The starting design is a 67-residue minibinder that lays one strand along a strand of its target, a DUF3768 domain-containing protein from Alphaproteobacteria, and rests a helix against a neighbouring target helix. All structures and outcomes here are predictions from a structural model, plausible but not verified by measurement.

Target sequence: MSGRDENTRACNIQAENRAAQIAALNDAFRAGASSGTFAITQGVIALGRGAVVQIMERVQSFTAFYTDNDPYGERDFGAFEWLGQLIYWKIDYYDRQMWQGSPDPADPAVTTRVLTIMLASEY

Starting binder sequence: MPKLKFEEEDDKKPFEYNETYTLEELAELFDELLSRIKSIILTFGGKKYLIEKDDDGEIVVRRLKPR

A model of the two together, with the target as the first chain:
Amino acid sequence: MSGRDENTRACNIQAENRAAQIAALNDAFRAGASSGTFAITQGVIALGRGAVVQIMERVQSFTAFYTDNDPYGERDFGAFEWLGQLIYWKIDYYDRQMWQGSPDPADPAVTTRVLTIMLASEY
Amino acid sequence: MPKLKFEEEDDKKPFEYNETYTLEELAELFDELLSRIKSIILTFGGKKYLIEKDDDGEIVVRRLKPR
């Protein structure tokens, strides 16, 4: 086994560990982040109070991640059907001032997370 | 019963004059959502608003202006 093969394996393990760190932060944020911000689009709010509450519950309890829809393993996007509507949610990572993307999404101290809930037609 | 506090009185109109919600219904919705998350960014009437509780527990609606 050459040193190049060992360096490649170490890099792959580091990338997998980083994605797992990000996914754990995303899970915690989505499921009950008392410090988090959710963005709700015009199309979702227009569905009515009961719909918004049920959609929020579905987002917060979402677990349907697979390789096809989560290829990087960050668990930062999902889709589900609610009463014939296709709903998307996604987490975006900003710096603390929300000027640009986070310098390190694996570090909550430099990251502001925003979860957006939207209709698929608004994507 | 929760009530909405608007940062600017003119920001109240889109929420008063919509066909889906009364102000009371919106206040109840936001109160329930804010029991689950700290703050909401809402697109309503083509504008964006930040909705969160202040130190007194009142639900404050603040218009976010484009950059």

On the binder's first strand, Ser39, Ile41 and Thr43 make backbone hydrogen bonds with the target between Gly36 and Gln42. On its second helix, Leu29 and Leu33 cover target Val52 and Met56, while Glu28 and Arg36 form salt bridges with target Arg49 and Glu57. Binder Tyr21 reaches in from a loop to meet target Ile45, Gly48 and Arg49. Each trial mutates the best binder so far, called the baseline, and is compared with it.

Trial 1. There is reason to expect that T20A makes binding to the target weaker. Binder Thr20, in a loop, only grazes target Ala46 and Gly48, and alanine keeps just the touch on Ala46. Some packing along the binder strand also goes, but the faint local contacts do not explain the loss.

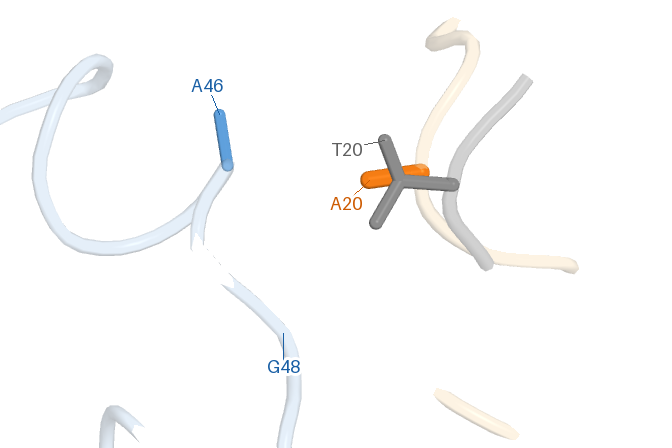
T20A beside target Ala46 and Gly48, with the old side chain in gray, the new one in orange and target residues in blue. These views use one predicted model apiece and draw its polar contacts as dashes; only those that persist from model to model count as bonds in the text.

Trial 2. In the S39H and L42F variant, predicted recognition of the target is far poorer than in the baseline. Binder Ser39 hydrogen bonds to target Thr37 and the Gly36 backbone; histidine loses these bonds and simply leans on Thr37. Phenylalanine meets target Ile40 and Ile45, as leucine does. The lost bonds or the added bulk on the strand could be responsible.

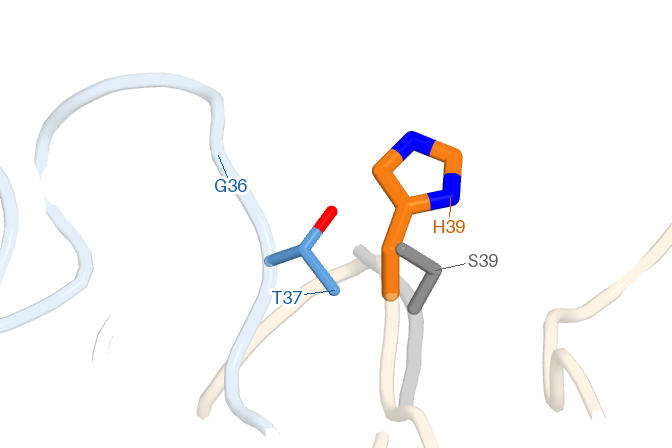
S39H with target Gly36 and Thr37.

Trial 3. R36L probably impairs binding, according to the model. The salt bridge from the binder helix to target Glu57 gives way to a backbone hydrogen bond with target Ser34, which appears to be a poor exchange for the charge pair in this baseline.

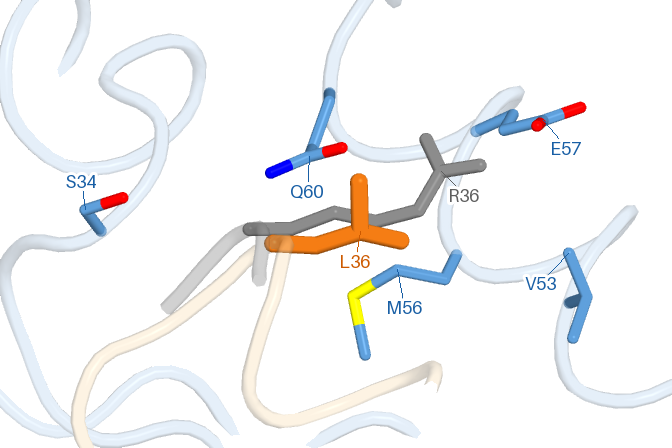
R36L among target Ser34, Val53, Met56, Glu57 and Gln60.

Trial 4. The predicted binding call for I37L is a loss. Binder Ile37, in the loop between helix and strand, rests against target Phe38. Leucine also reaches target Met56, but binder Leu42 and Phe44 come away from target Ile40 and Ile45. The extra reach may come at the expense of the strand's fit.

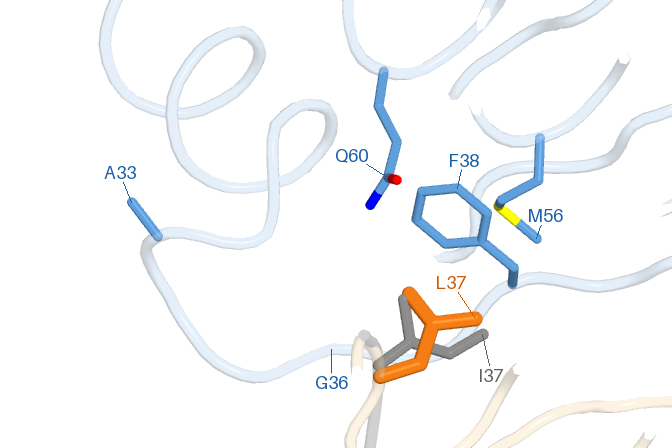
I37L near target Gly36, Phe38, Met56 and Gln60.

Trial 5. Computed binding verdict for E32A in the binder: worsened. Binder Glu32 lies against target Val53 from the helix, whereas alanine only brushes target Arg49. Binder Thr43 also loses its backbone bond to target Ile40. Glutamate's carbon stem can cover a hydrophobic neighbour, and alanine is probably too short to do so.

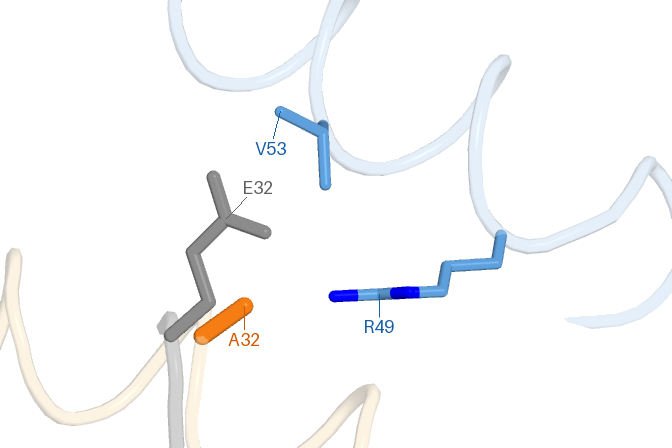
E32A with target Arg49 and Val53.

Trial 6. Modelling E32S suggests poorer binding to the target. Serine scarcely reaches target Val53, and although binder Arg36 gains a hydrogen bond to target Gln60, binder Phe44 leaves target Ile45. Together with the alanine result, this suggests that a small polar group cannot replace glutamate's length or charge.

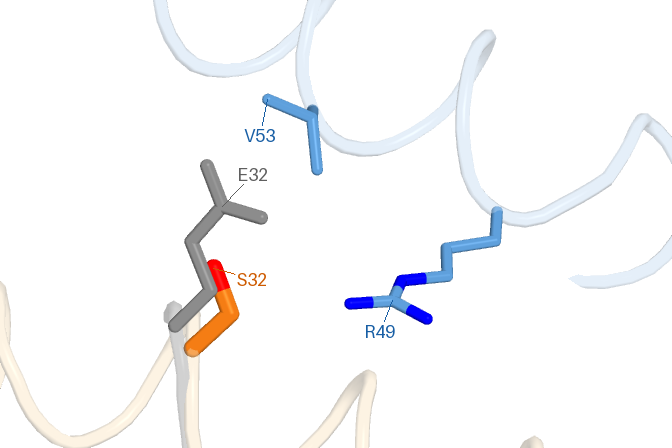
E32S with target Arg49 and Val53.

Trial 7. There is reason to expect that I37H with G46Y makes binding much weaker. Histidine keeps the contact with target Phe38 and adds Met56, much as leucine does. Binder Gly46 sits lightly by target Gln42, while tyrosine in that loop finds no lasting partner. Either a polar ring on a hydrophobic patch or the loss of a flexible glycine could be costly.

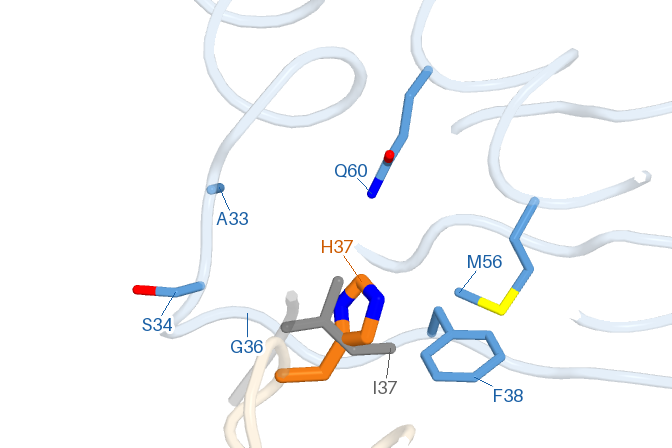
I37H near target Ser34, Phe38, Met56 and Gln60.

Trial 8. In the L33I and L42M variant, modelled recognition falls far below the baseline. On the helix, isoleucine holds target Met56 but loses Val52. On the strand, methionine holds target Ile45 but loses Ile40, and the backbone bond from binder Thr43 to that residue breaks. Both mutations stay hydrophobic, so shape seems to matter, though their effects cannot be separated.

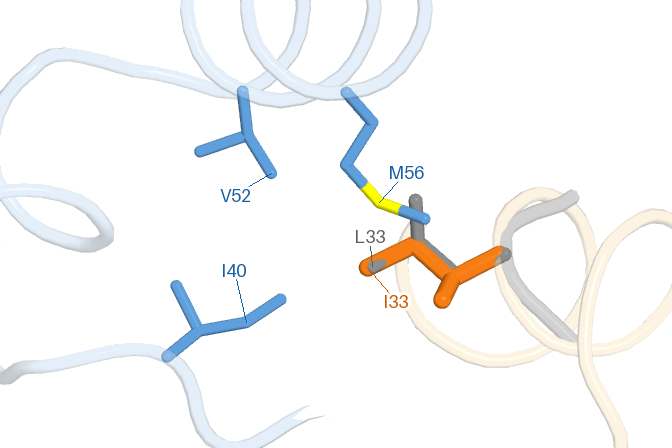
L33I with target Ile40, Val52 and Met56.

Trial 9. L33D is predicted to impair binding severely. Binder Leu33 nestles against target Val52 and Met56, and with aspartate there the binder cannot be placed reliably at all. The likely cause is the cost of burying a negative charge among nonpolar side chains.

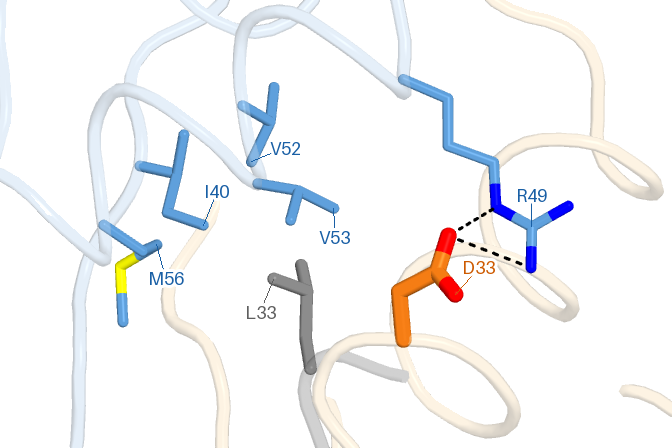
L33D among target Ile40, Arg49, Val52, Val53 and Met56.

Trial 10. The predicted binding call for K38D with G45D is a gain. Binder Lys38 only skims the target loop at Ser35 and Gly36, whereas aspartate settles against Ser35 and hydrogen bonds to the Gly36 backbone, which binder Ser39 releases. Binder Asp45 keeps glycine's backbone bond to target Gln42. The new contacts point to position 38, but neither mutation is tested alone. Both enter the baseline.

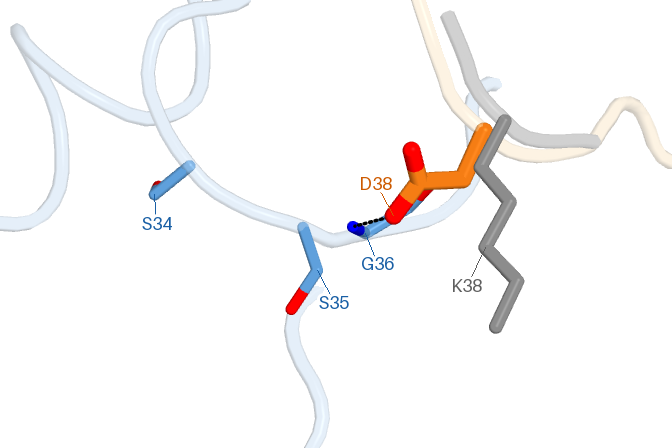
K38D beside target Ser34, Ser35 and Gly36.

Trial 11. Computed binding verdict for Y21M: worsened. Methionine still lies against target Ile45, Gly48 and Arg49, but cannot reproduce tyrosine's hydrogen bonds to the target backbone there. Binder Thr43 also loses part of its hold. Hydrophobic contact alone seems insufficient at this loop position.

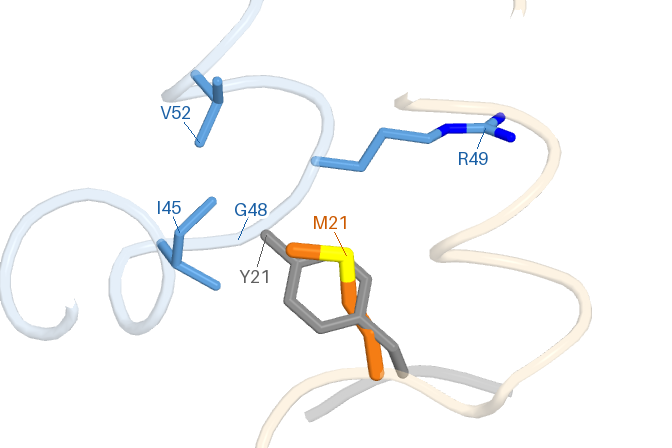
Y21M with target Ile45, Gly48, Arg49 and Val52.

Trial 12. Modelling Y21L suggests much poorer binding. Leucine lacks the same hydrogen bonds and also makes only glancing contact with target Ile45, Gly48 and Arg49. The changes elsewhere match those with methionine, so the larger loss plausibly reflects leucine's shorter reach.

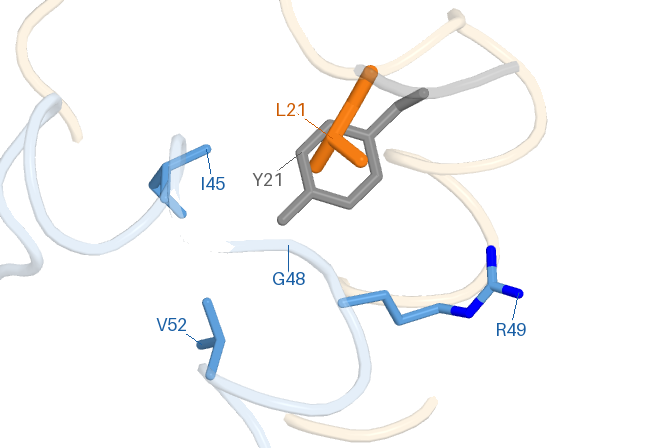
Y21L with target Ile45, Gly48, Arg49 and Val52.

Trial 13. There is reason to expect that I41F with D45E makes binding far weaker. Phenylalanine keeps isoleucine's contacts and extends to target Met98 and Val114, while glutamate adds a hydrogen bond to target Gln42. However, target Ile40 loses its packing with binder Leu42 and its backbone bond with binder Thr43. One or both larger side chains may gain contacts by unsettling the strand pairing.

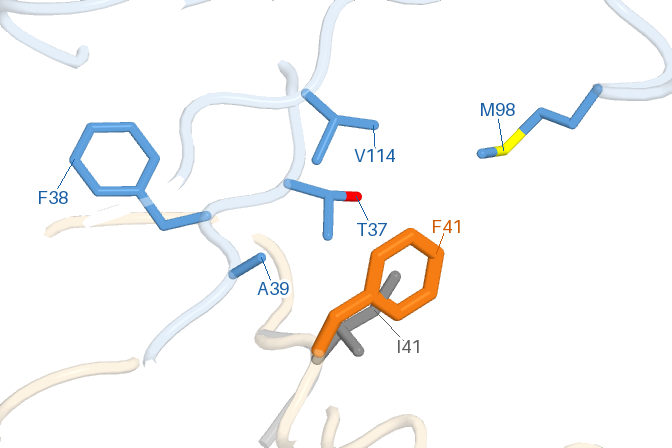
I41F among target Thr37, Phe38, Ala39, Met98 and Val114.

Trial 14. I37A probably improves binding, according to the model. Alanine still touches target Phe38, which binder Leu33 and Arg36 now also reach, and binder Asp38 gains a backbone bond with target Gly36. In exchange, binder Glu32, Leu33 and Arg36 let go of target Val53, Val52 and Glu57, respectively. A smaller side chain seems to let its neighbours close around the aromatic ring. I37A joins the baseline.

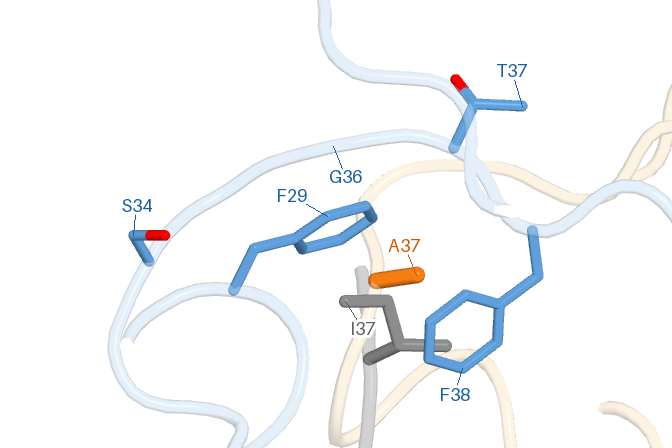
I37A near target Phe29, Gly36, Thr37 and Phe38.

Trial 15 tests I41M. In this variant, predicted recognition is about equal to that of the baseline, so isoleucine stays. Methionine preserves the packing against target Thr37 and Ala39 and the backbone bonds to Phe38 and Ile40. A flexible hydrophobic chain apparently does the same job on the strand.

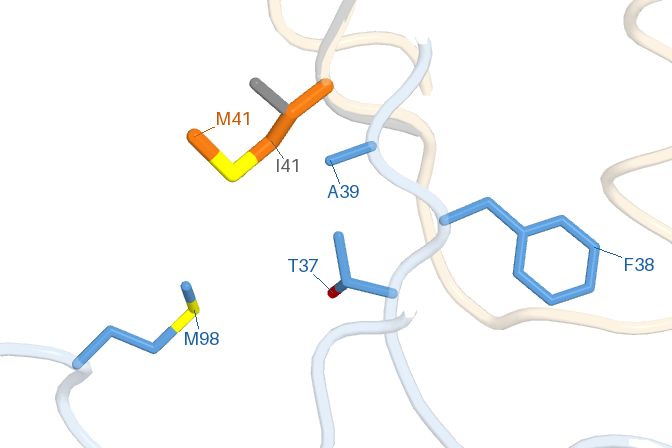
I41M with target Thr37, Phe38, Ala39 and Met98.

Trial 16. The predicted binding call for D38I with S39K is a large loss. The backbone pairing survives, but isoleucine gives up aspartate's additional hydrogen bond to target Gly36, and lysine merely rests on target Thr37 where serine bonds to it. Binder Leu33 and Arg36 also withdraw from target Phe38. Small polar residues seem to suit this stretch, though neither mutation can be blamed alone.

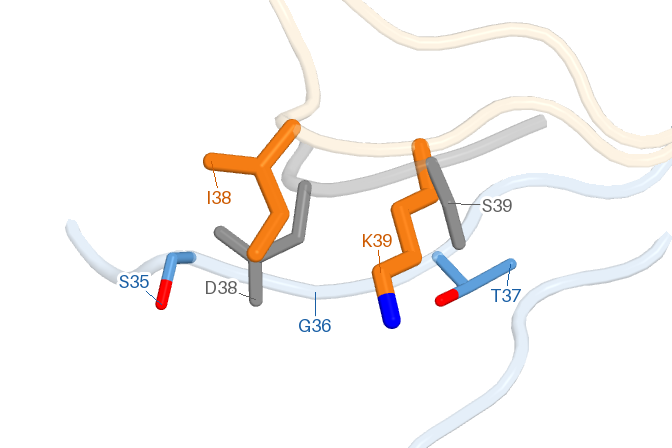
S39K and D38I beside target Ser35, Gly36 and Thr37.

Trial 17. Computed binding verdict for D38S: about steady, and aspartate is retained. Serine loses the packing against target Ser35 but keeps the hydrogen bonding to Gly36. That bonding may therefore matter more than the negative charge.

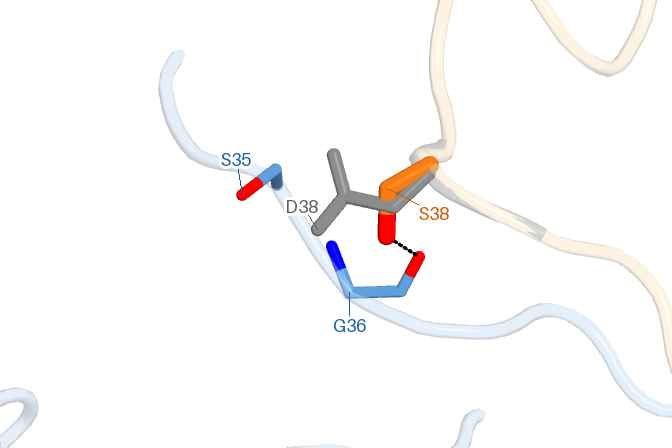
D38S beside target Ser35 and Gly36.

Trial 18. Modelling R36L on the current baseline suggests essentially unchanged binding, and arginine stays. Binder Arg36 now touches target Phe38 and hydrogen bonds to Gln60, while leucine lies against target Gly32, Phe38 and Gln60. The same mutation is a loss in trial 3, perhaps because there it removes a salt bridge that this baseline no longer has.

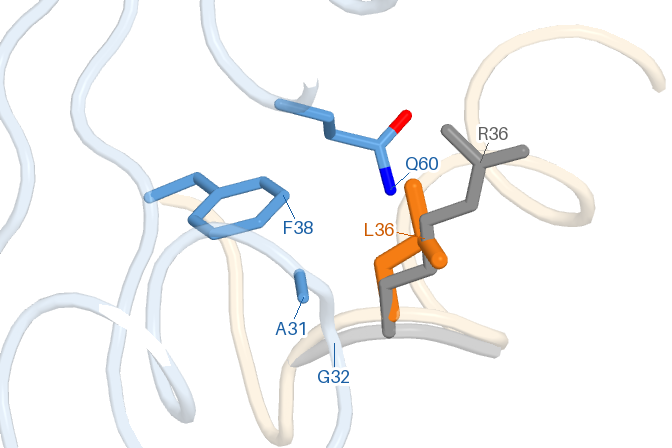
R36L among target Ala31, Gly32, Phe38 and Gln60.

The best design carries I37A, K38D and G45D. It is predicted to bind far better than the starting design, and its interface is modelled with confidence.

Final binder sequence: MPKLKFEEEDDKKPFEYNETYTLEELAELFDELLSRADSIILTFDGKKYLIEKDDDGEIVVRRLKPR

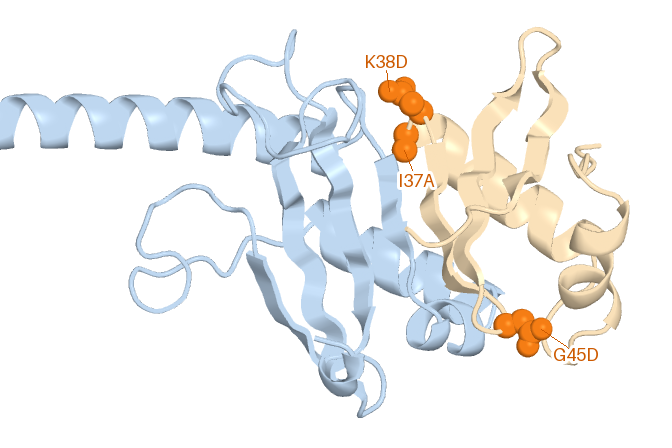
The whole final complex, with the target in pale blue, the binder in pale orange and the side chains changed by I37A, K38D and G45D as orange spheres.

For this target, the predictions favor a binder whose residues 38 to 43 pair their backbone with the target from Gly36 to Gln42. That stretch does best starting with small hydrogen-bonding residues, aspartate or serine at 38 and serine at 39, followed by isoleucine or methionine at 41 and leucine at 42. Aspartate is accommodated at binder position 45, though its own contribution is unknown.

Beside the strand, the predictions favor binder Tyr21 for combined packing and hydrogen bonding, Leu33 against target Phe38 and Met56, and a small alanine at 37. Binder Glu28 and Leu29 hold target Arg49 but are untested. Binder position 36 accepts arginine or leucine in the final setting, and glutamate is preferred to short residues at 32 in the starting one. The changes to avoid are a negative charge at 33, aliphatic replacements for Tyr21, bulk at 37, and larger side chains that add contacts while loosening the strand pairing.